Substitutions in a nanobody against a HigB family toxin

The target is a HigB family toxin from a type II toxin-antitoxin system of Pseudomonadota, possibly just one domain of it.

Target sequence: MRLIGLGVLHEFCLKHAECKSWIECWISDVKASTWSSLNDLKLRYPSASILPDNIVIFNVKGNGYRLVVQVAIRAQTIAVTWAGTHAEYSRRKF

Starting nanobody, numbered sequentially along the chain: QVQLVETGGGSVQAGDSLTLSCAASERLSGFSAMGWYRQVPGKEREPVAALVTSTNRKNYADSVEGRFTISRDNAKNTMYLRMSSLKPEDTAVYYCAALRPISTTRMDLYWGQGTQVTVSS

Computed backbone of the complex, before any changes:
């Protein structure tokens, strides 16, 4: 999968250094994957939430942080739109 | 090896201004993000300000927004934190940090050694 919005991840990793290793592994997985559906993504990341409009929410470092993306399966592309703490996520409208 | 060196710390009175500098051993354009953290003894290091180098987009902790300004001078390989309207609660060791992508998947995070800021009431 092609990954765009890396600047969001870099800012997030600077702000939350404890998430760096998880994010690096996630980037590696996304770049190595050729998911044919959101179901394939969900099999790899069972705790991910699938929302309308191909929005996917990953849990980062257990329950402490959230990573929000848009997935275009046909384009084989994931766009990172937001990352932050669970508390910040709970206040955000998607 | 990347080195970050903070200067400009010191003791000031509440309401004063102070500017911190972070000199990098490499070009700032080689980092994807840079920022400032602070630590009070016995507490975790907390983010204060950050910027994304490609877009110059800046963000601040709620406690410092409107009072602190992050900036940079690429020609001098130096990042700044201008702190105004300082409060005793701003007393901490201030660290600069920078994040460098090593590859498309890996990144290195570098820290300075810190500079003390003390704000007296």
């Amino acid at each position: 999968m092609r990954l765009i919005g890396l600047g969001v991840l870099h800012e997030f990793c600077l702000k939350h250094a404890e998430c760096k290793s998880w994010i690096e592994c996630w980037i590696s997985d996304v770049k190595a994957s050729t998911w044919s559906s959101l179901n394939d993504l969900k099999l790899r990341y069972p705790s991910a939430s699938i929302l309308p409009d191909n929005i996917v929410i990953f849990n980062v470092k257990g329950n402490g942080y959230r990573l929000v993306v848009q997935v275009a399966i046909r384009a084989q592309t994931i766009a990172v739109t937001w990352a932050g703490t669970h508390a910040e996520y709970s206040r955000r409208k998607f | 090896q990347v080195q970050l060196v903070e200067t400009g710390g010191g003791s000031v009175q509440a309401g004063d201004s102070l500017t911190l500098s972070c000199a990098a051993s490499e070009r700032l354009s080689g980092f994807s993000a840079m920022g400032w953290y602070r630590q009070v003894p016995g507490k975790e290091r907390e983010p204060v300000a950050a910027l994304v180098t490609s877009t110059n987009r800046k963000n601040y902790a709620d406690s410092v927004e409107g009072r602190f300004t992050i900036s940079r001078d690429n020609a001098k390989n130096t990042m700044y934190l201008r702190m105004s309207s300082l409060k005793p609660e701003d007393t901490a060791v201030y660290y600069c940090a920078a994040l460098r992508p090593i590859s498309t998947t890996r990144m290195d995070l570098y820290w300075g050694q810190g500079t003390q800021v003390t704000v007296s009431s």

All the structures here are computer models, and every effect on binding is predicted from them rather than measured.

We begin with arginine in place of the binder's Ala50, tyrosine in place of Ala97 and aspartate in place of Met107. Both alanines only graze the target's Leu14, while Met107, in CDR3, lies against its His10, Cys13, Lys20 and Glu24. Following these substitutions, the complex shows impaired predicted binding, and the starting design remains the parent sequence. No reliable pose emerges. Crowding around Leu14 could be responsible, as could a negative charge near Glu24, but we cannot separate them.

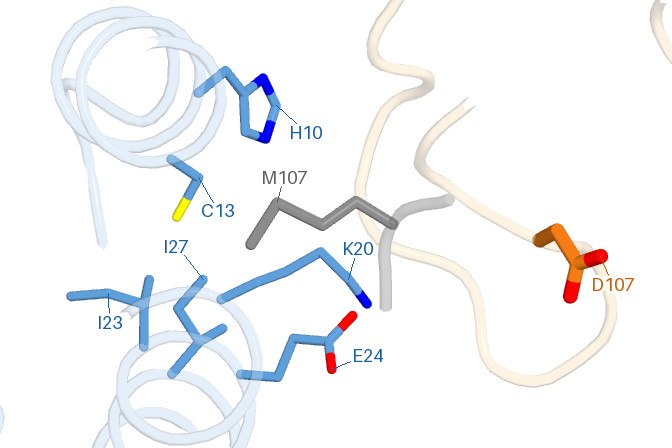
Aspartate in place of Met107, overlaid on the parent's pose near the target's His10, Cys13, Lys20 and Glu24, with the old side chain gray, the new one orange and target residues blue. Only one of the repeated predictions is pictured each time, with dashes for its possible hydrogen bonds; some don't hold up in repeat predictions, and the text doesn't count them.

Next comes lysine in place of Ala33, a CDR1 residue that rests on the target's Leu14. Incorporating it is expected to reduce affinity sharply, so we keep the parent. The model cannot settle on a binding mode, probably because a long, charged side chain fits poorly where a methyl group met a hydrophobic surface.

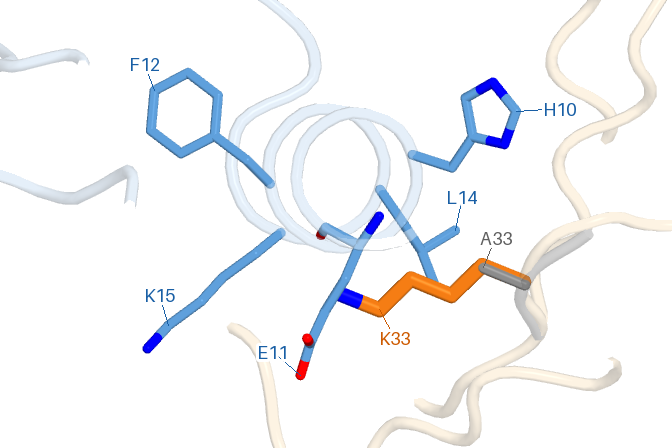
Lysine in place of Ala33, overlaid on the parent's pose near the target's His10, Glu11, Leu14 and Lys15.

Now take valine in place of Ala97, the CDR3 residue that just brushes the target's Leu14. The bottom line is greatly improved predicted binding, and this mutant becomes the parent sequence. Val97 packs against Leu14, and the binder's Leu109 gains contact with the target's Leu14 and Lys20. The extra methyl groups seem to fill a gap in a hydrophobic cluster.

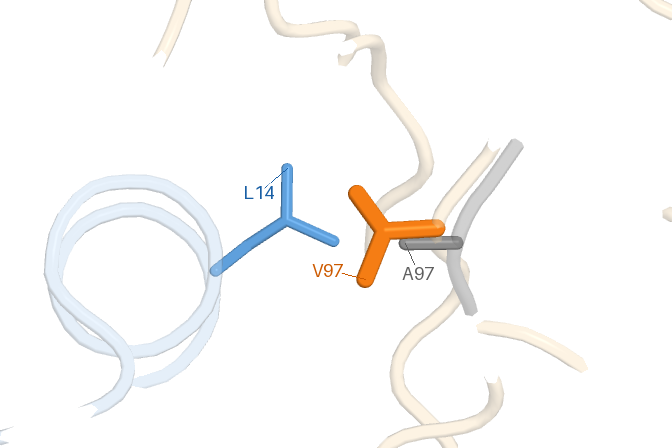
Valine in place of Ala97, beside the target's Leu14.

The next mutant has threonine in place of Gly35, phenylalanine in place of Leu99 and threonine in place of Pro101. Gly35 hardly reaches the target's Leu14, Leu99 sits against its His10, Cys13 and Leu14, and Pro101 meets its His10. The computed verdict is greatly reduced binding, and the parent stays. With no dependable pose, we can only suspect too much bulk against this helix, or a CDR3 loosened by losing its proline.

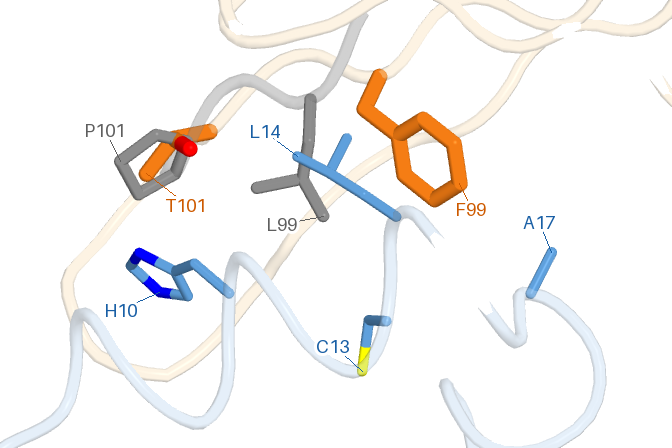
Phenylalanine in place of Leu99 and threonine in place of Pro101, with the target's His10, Cys13, Leu14 and Ala17.

Consider valine in place of Leu99 together with tyrosine in place of Thr104. The leucine spans the target's His10, Cys13 and Leu14, and the threonine hydrogen bonds to its Lys31. Predicted binding after these substitutions is reduced, and neither is kept. Tyr104 hydrogen bonds to the backbone of the target's Leu3 and lies against Leu6, Ile27 and Lys31. But the shorter Val99 loses Cys13, the binder's Met107 stops packing against the target's Glu24, and Leu109 lets go of Leu14. Those losses may outweigh the tyrosine's reach.

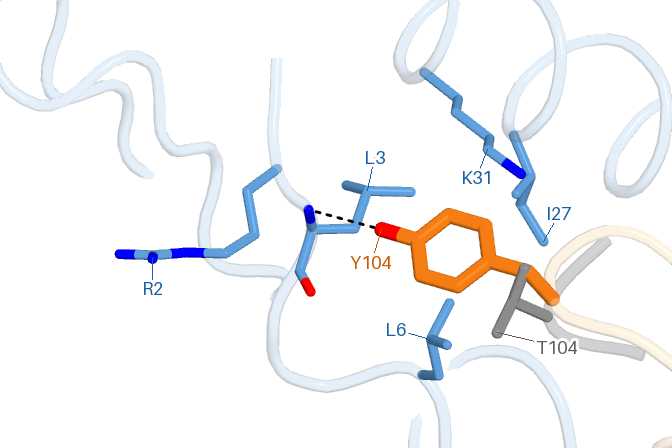
Tyrosine in place of Thr104, among the target's Arg2, Leu3, Leu6, Ile27 and Lys31.

We again put valine in place of Leu99 and tyrosine in place of Thr104, now with valine in place of Thr105, which touches the target's Ile27 and Ser28. This variant is predicted to bind about as well as the parent, which we retain. The previous mutant's contact changes recur, and Val105 adds packing against the target's Glu24. Since only position 105 distinguishes these mutants, valine appears to make up the deficit. It has threonine's shape with a methyl for the hydroxyl, which should suit Ile27.

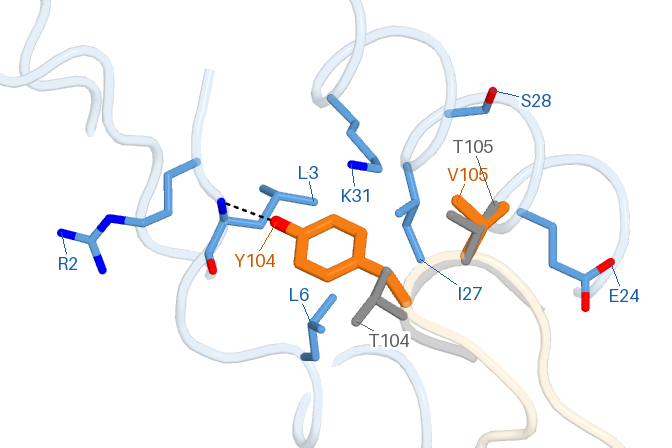
Valine in place of Thr105 and tyrosine in place of Thr104, near the target's Leu3, Leu6, Glu24, Ile27, Ser28 and Lys31.

Now we try threonine in place of Ser32, leucine in place of Val97 and lysine in place of Arg106. On the target, Ser32 hydrogen bonds to His10, Val97 contacts Leu14, and Arg106 forms a salt bridge with Glu24. Following these substitutions, the complex shows impaired computed binding, so the parent stands. Lys106 preserves the salt bridge and Leu97 still meets Leu14, but Thr32 scarcely touches His10, and the binder's Leu109 loses Leu14. Either loss could account for the decline.

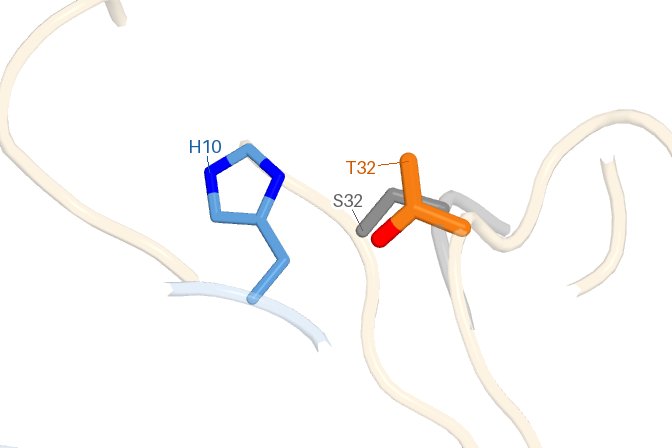
Threonine in place of Ser32, beside the target's His10.

What about tyrosine in place of Thr104 alone, replacing the hydrogen bond partner of the target's Lys31? Incorporating it is not expected to alter affinity appreciably, and the parent is unchanged. The tyrosine again reaches the Leu3 backbone, Leu6, Ile27 and Lys31, while the binder's Met107 trades the target's His10 for Ile23. A wider footprint need not bring a net gain. By comparison, Val99 looks like the cost when it was paired with this tyrosine.

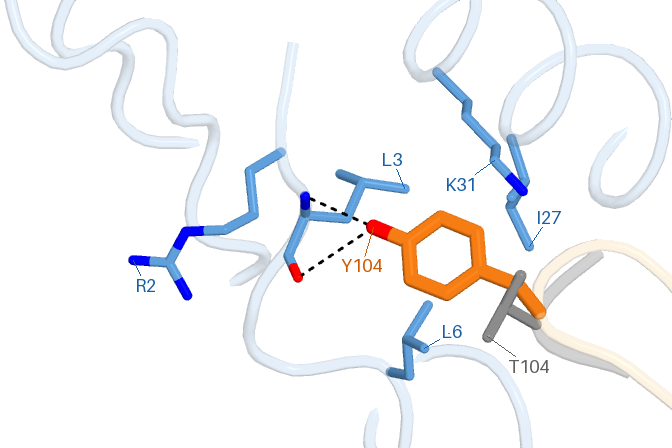
Tyrosine in place of Thr104 as a single substitution, with the target's Arg2, Leu3, Leu6, Ile27 and Lys31.

Next is isoleucine in place of Met107, whose side chain nestles among the target's His10, Cys13, Lys20 and Glu24. The bottom line is poorer predicted binding, so methionine stays. The backbone hydrogen bonds to Lys20 and Glu24 survive, but Ile107 packs only against His10, and the binder's Leu109 loses the target's Leu14. A flexible, unbranched chain probably fits between these helices better than a branched one.

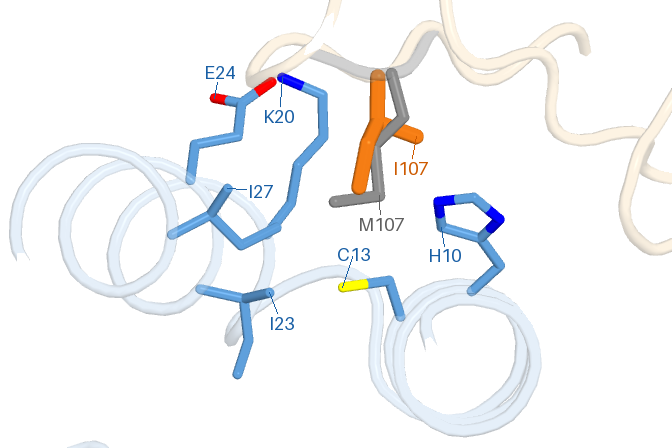
Isoleucine in place of Met107, with the target's His10, Cys13, Lys20, Ile23, Glu24 and Ile27.

We move to glutamate in place of Ser32 and valine in place of Thr105. The serine hydrogen bonds to the target's His10, and the threonine rests on its Ile27 and Ser28. The predicted verdict is improved binding, and this becomes the parent sequence. Glu32 maintains the hydrogen bond, Val105 packs against Glu24, Ile27 and Lys31, and the binder's Trp111 picks up the target's Ala17. A carboxylate is a natural partner for histidine, and valine looked helpful earlier, but we cannot apportion the gain.

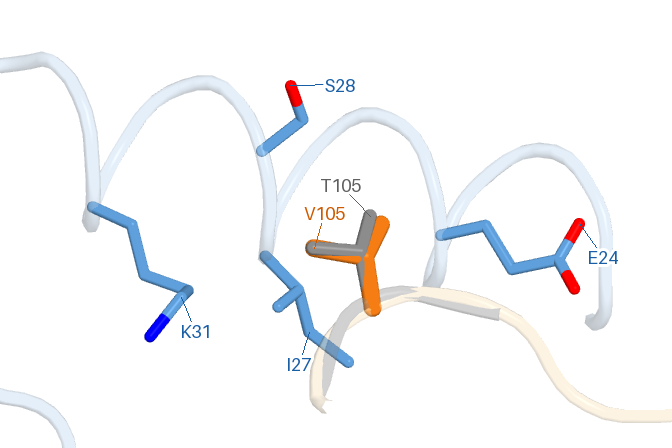
Valine in place of Thr105, with the target's Glu24, Ile27, Ser28 and Lys31.

On this parent we put valine in place of Leu99 and isoleucine in place of Met107. Both original residues touch the target's His10 and Cys13, with the leucine also on Leu14 and the methionine on Lys20. Modelled binding after these substitutions is reduced, and we discard them. Val99 loses Cys13, while Ile107 reaches Ile23 and Glu24 but gives up Lys20. The binder's Pro47, Asn59 and Pro101 also lose the target's Lys15, Glu11 and His10, respectively, which suggests that the whole fit has shifted.

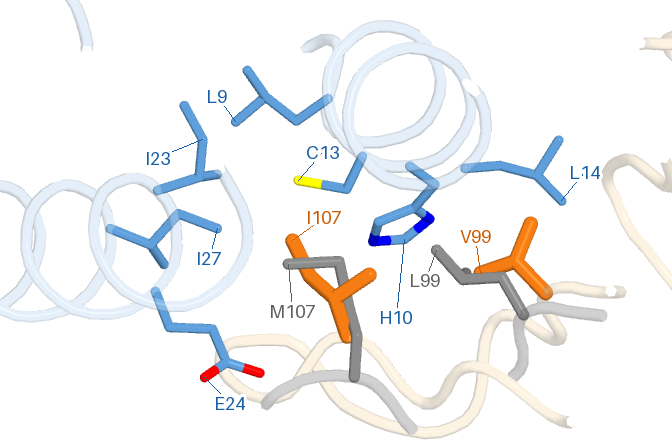
Isoleucine in place of Met107 and valine in place of Leu99, near the target's His10, Cys13, Leu14, Ile23 and Glu24.

Now consider glutamine in place of Glu32, asparagine in place of Arg57 and valine in place of Arg106. On the target, Glu32 hydrogen bonds to His10, Arg57 of CDR2 makes a salt bridge with Glu11, and Arg106 lies against Glu24. This variant is predicted to bind worse, so the parent remains. Gln32 touches His10 without the hydrogen bond, Asn57 finds no stable partner, and Val106 only skims Glu24. The binder's Asn59 gains the target's Lys15, apparently too little to offset the missing polar interactions.

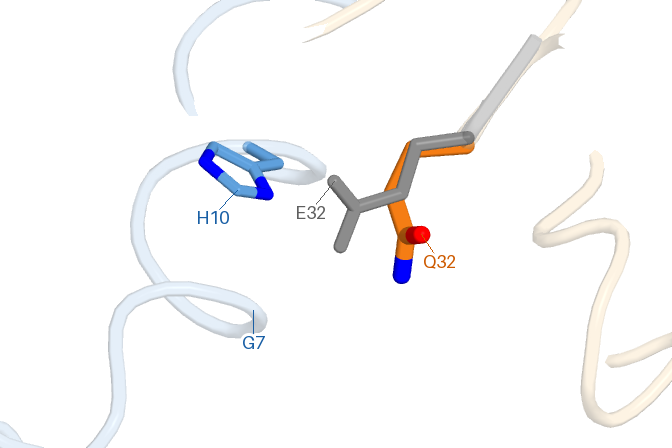
Glutamine in place of Glu32, near the target's Gly7 and His10.

Another mutant carries leucine in place of Glu32, aspartate in place of Leu99 and leucine in place of Val105. These replace a hydrogen bond to the target's His10, packing against its His10, Cys13 and Leu14, and packing against its Glu24, Ile27 and Lys31. Following these substitutions, the complex shows severely impaired predicted binding, and none is adopted. No convincing pose is found. Burying a charge beside Leu14 is a plausible cause, though the other substitutions may contribute.

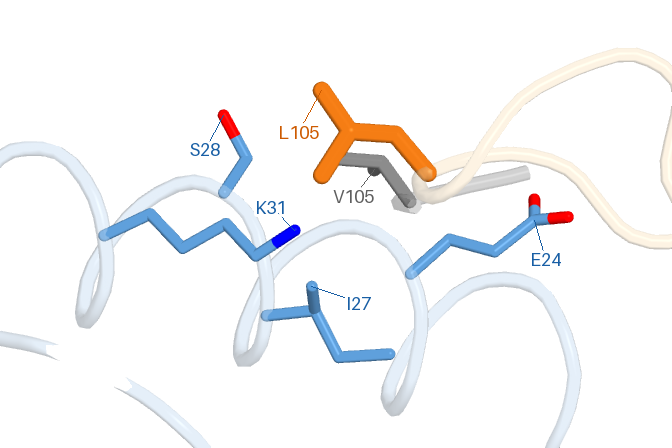
Leucine in place of Val105, with the target's Glu24, Ile27, Ser28 and Lys31.

Then there is tyrosine in place of Leu99 alone, at that same patch of the target's His10, Cys13 and Leu14. Incorporating it is expected to reduce affinity greatly, so the parent keeps its leucine. The model again offers no trustworthy arrangement. Taken with the earlier mutant containing phenylalanine, this suggests there is too little room for an aromatic ring.

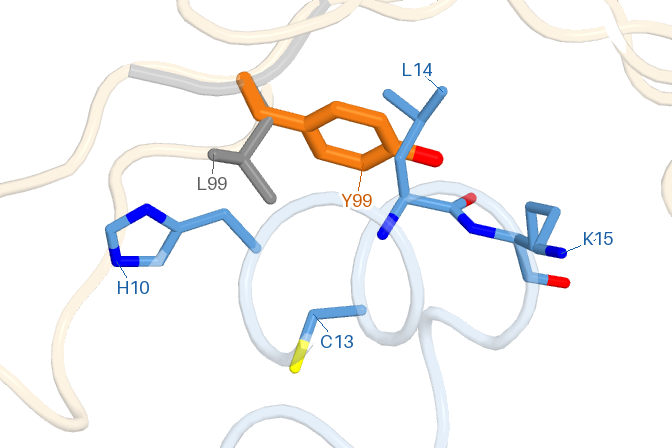
Tyrosine in place of Leu99, overlaid on the parent's pose near the target's His10, Cys13, Leu14 and Lys15.

We turn to phenylalanine in place of Arg106, which leans on the target's Glu24. The bottom line is that predicted binding is essentially unaffected, and we stay with the parent. The ring packs against Glu24 too, so a positive charge seems dispensable here.

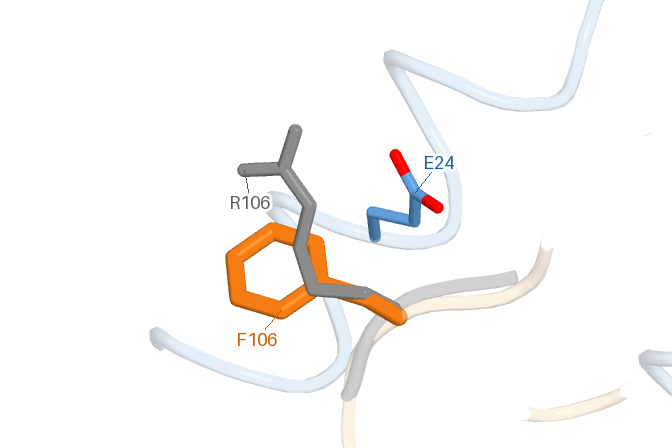
Phenylalanine in place of Arg106, beside the target's Glu24.

Next we try isoleucine in place of Pro101, which contacts the target's His10. The computed verdict is much reduced binding, and proline stays. Ile101 still touches His10, but the binder's Glu32 loses its hydrogen bond to that histidine, and Val105 loses the target's Lys31. Proline restricts the backbone, so it may hold CDR3 in a shape that supports these other contacts.

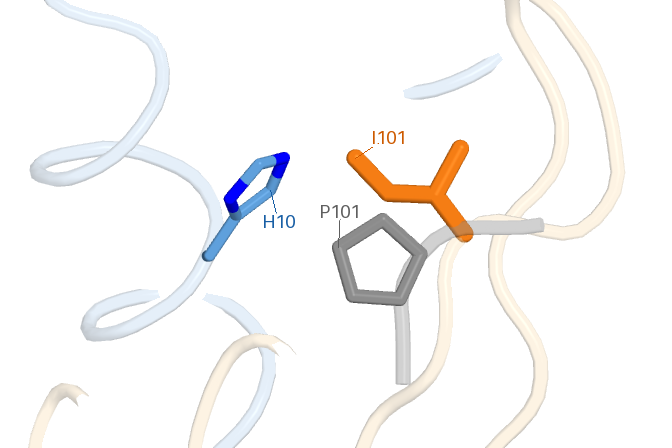
Isoleucine in place of Pro101, beside the target's His10.

Now take valine in place of Leu99, tyrosine in place of Thr104 and glutamate in place of Asp108. Leu99 covers the target's His10, Cys13 and Leu14. In this parent, Thr104 only grazes the target's Leu6, Ile27 and Lys31, as Asp108 does its Lys20. Predicted binding after these substitutions is improved, and the mutant becomes the parent sequence. Tyr104 hydrogen bonds to the Leu3 backbone and packs against Leu6, Ile27 and Lys31. Yet Val99 retains only Leu14, Glu108 still hardly meets Lys20, and the binder's Ala33 and Val105 lose Leu14 and Lys31, respectively. The contacts do not fully explain the gain. The same valine and tyrosine hurt in an earlier parent, so their effect appears to depend on the surrounding sequence.

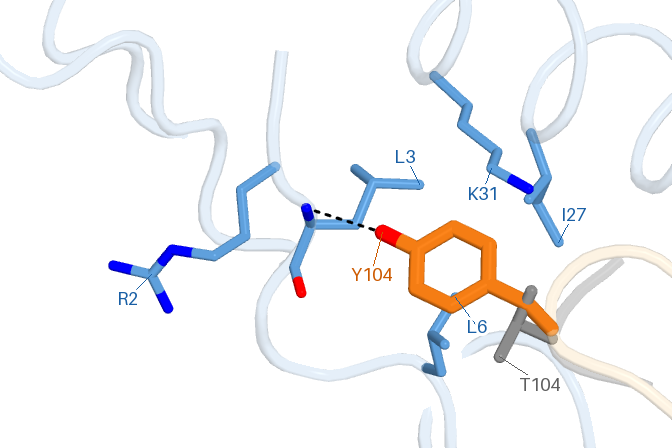
Tyrosine in place of Thr104 in this mutant, with the target's Arg2, Leu3, Leu6, Ile27 and Lys31.

That mutant is the best design overall, with a confidently modelled interface and far better predicted binding than the starting nanobody. It carries forward Glu32, Val97, Val99, Tyr104, Val105 and Glu108.

Final sequence: QVQLVETGGGSVQAGDSLTLSCAASERLSGFEAMGWYRQVPGKEREPVAALVTSTNRKNYADSVEGRFTISRDNAKNTMYLRMSSLKPEDTAVYYCVAVRPISYVRMELYWGQGTQVTVSS

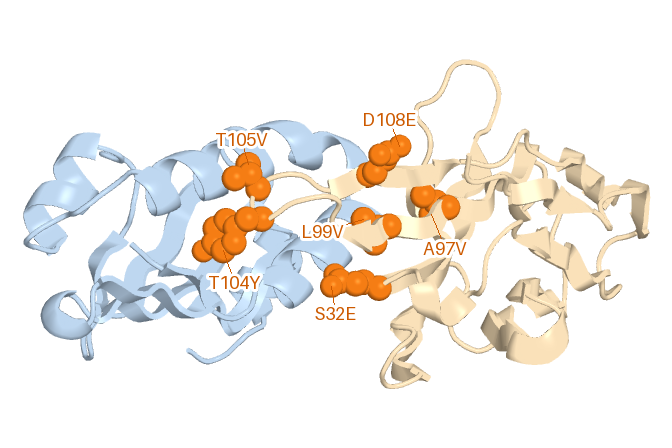
The whole final complex, with the target pale blue, the binder pale orange and the side chains that differ from the start as orange spheres.

So what does this target want? The predictions favor compact hydrophobic packing around its Leu14, from the binder's Val97, Leu109 and a leucine or, in some settings, valine at 99. Valine at 97 is the clearest single gain. They favor a flexible methionine at binder position 107, a rigid proline at 101 and valine at 105 against the target's Ile27. Tyrosine at 104 extends the interface to the target's Leu3 and Leu6, though it is neutral alone, and position 106 accepts either arginine or phenylalanine.

Around this core, the favored designs keep a hydrogen bond from binder position 32 to the target's His10, a salt bridge from Arg57 to its Glu11, and hydrogen bonds from the framework's Tyr37 to the target backbone around Leu14. The predictions argue against lysine at binder position 33, an aromatic ring at 99, and isoleucine at 101 or 107. Less certainly, since these came only in combinations, they also discourage aspartate at 99 or 107 and large side chains at 50 or 97.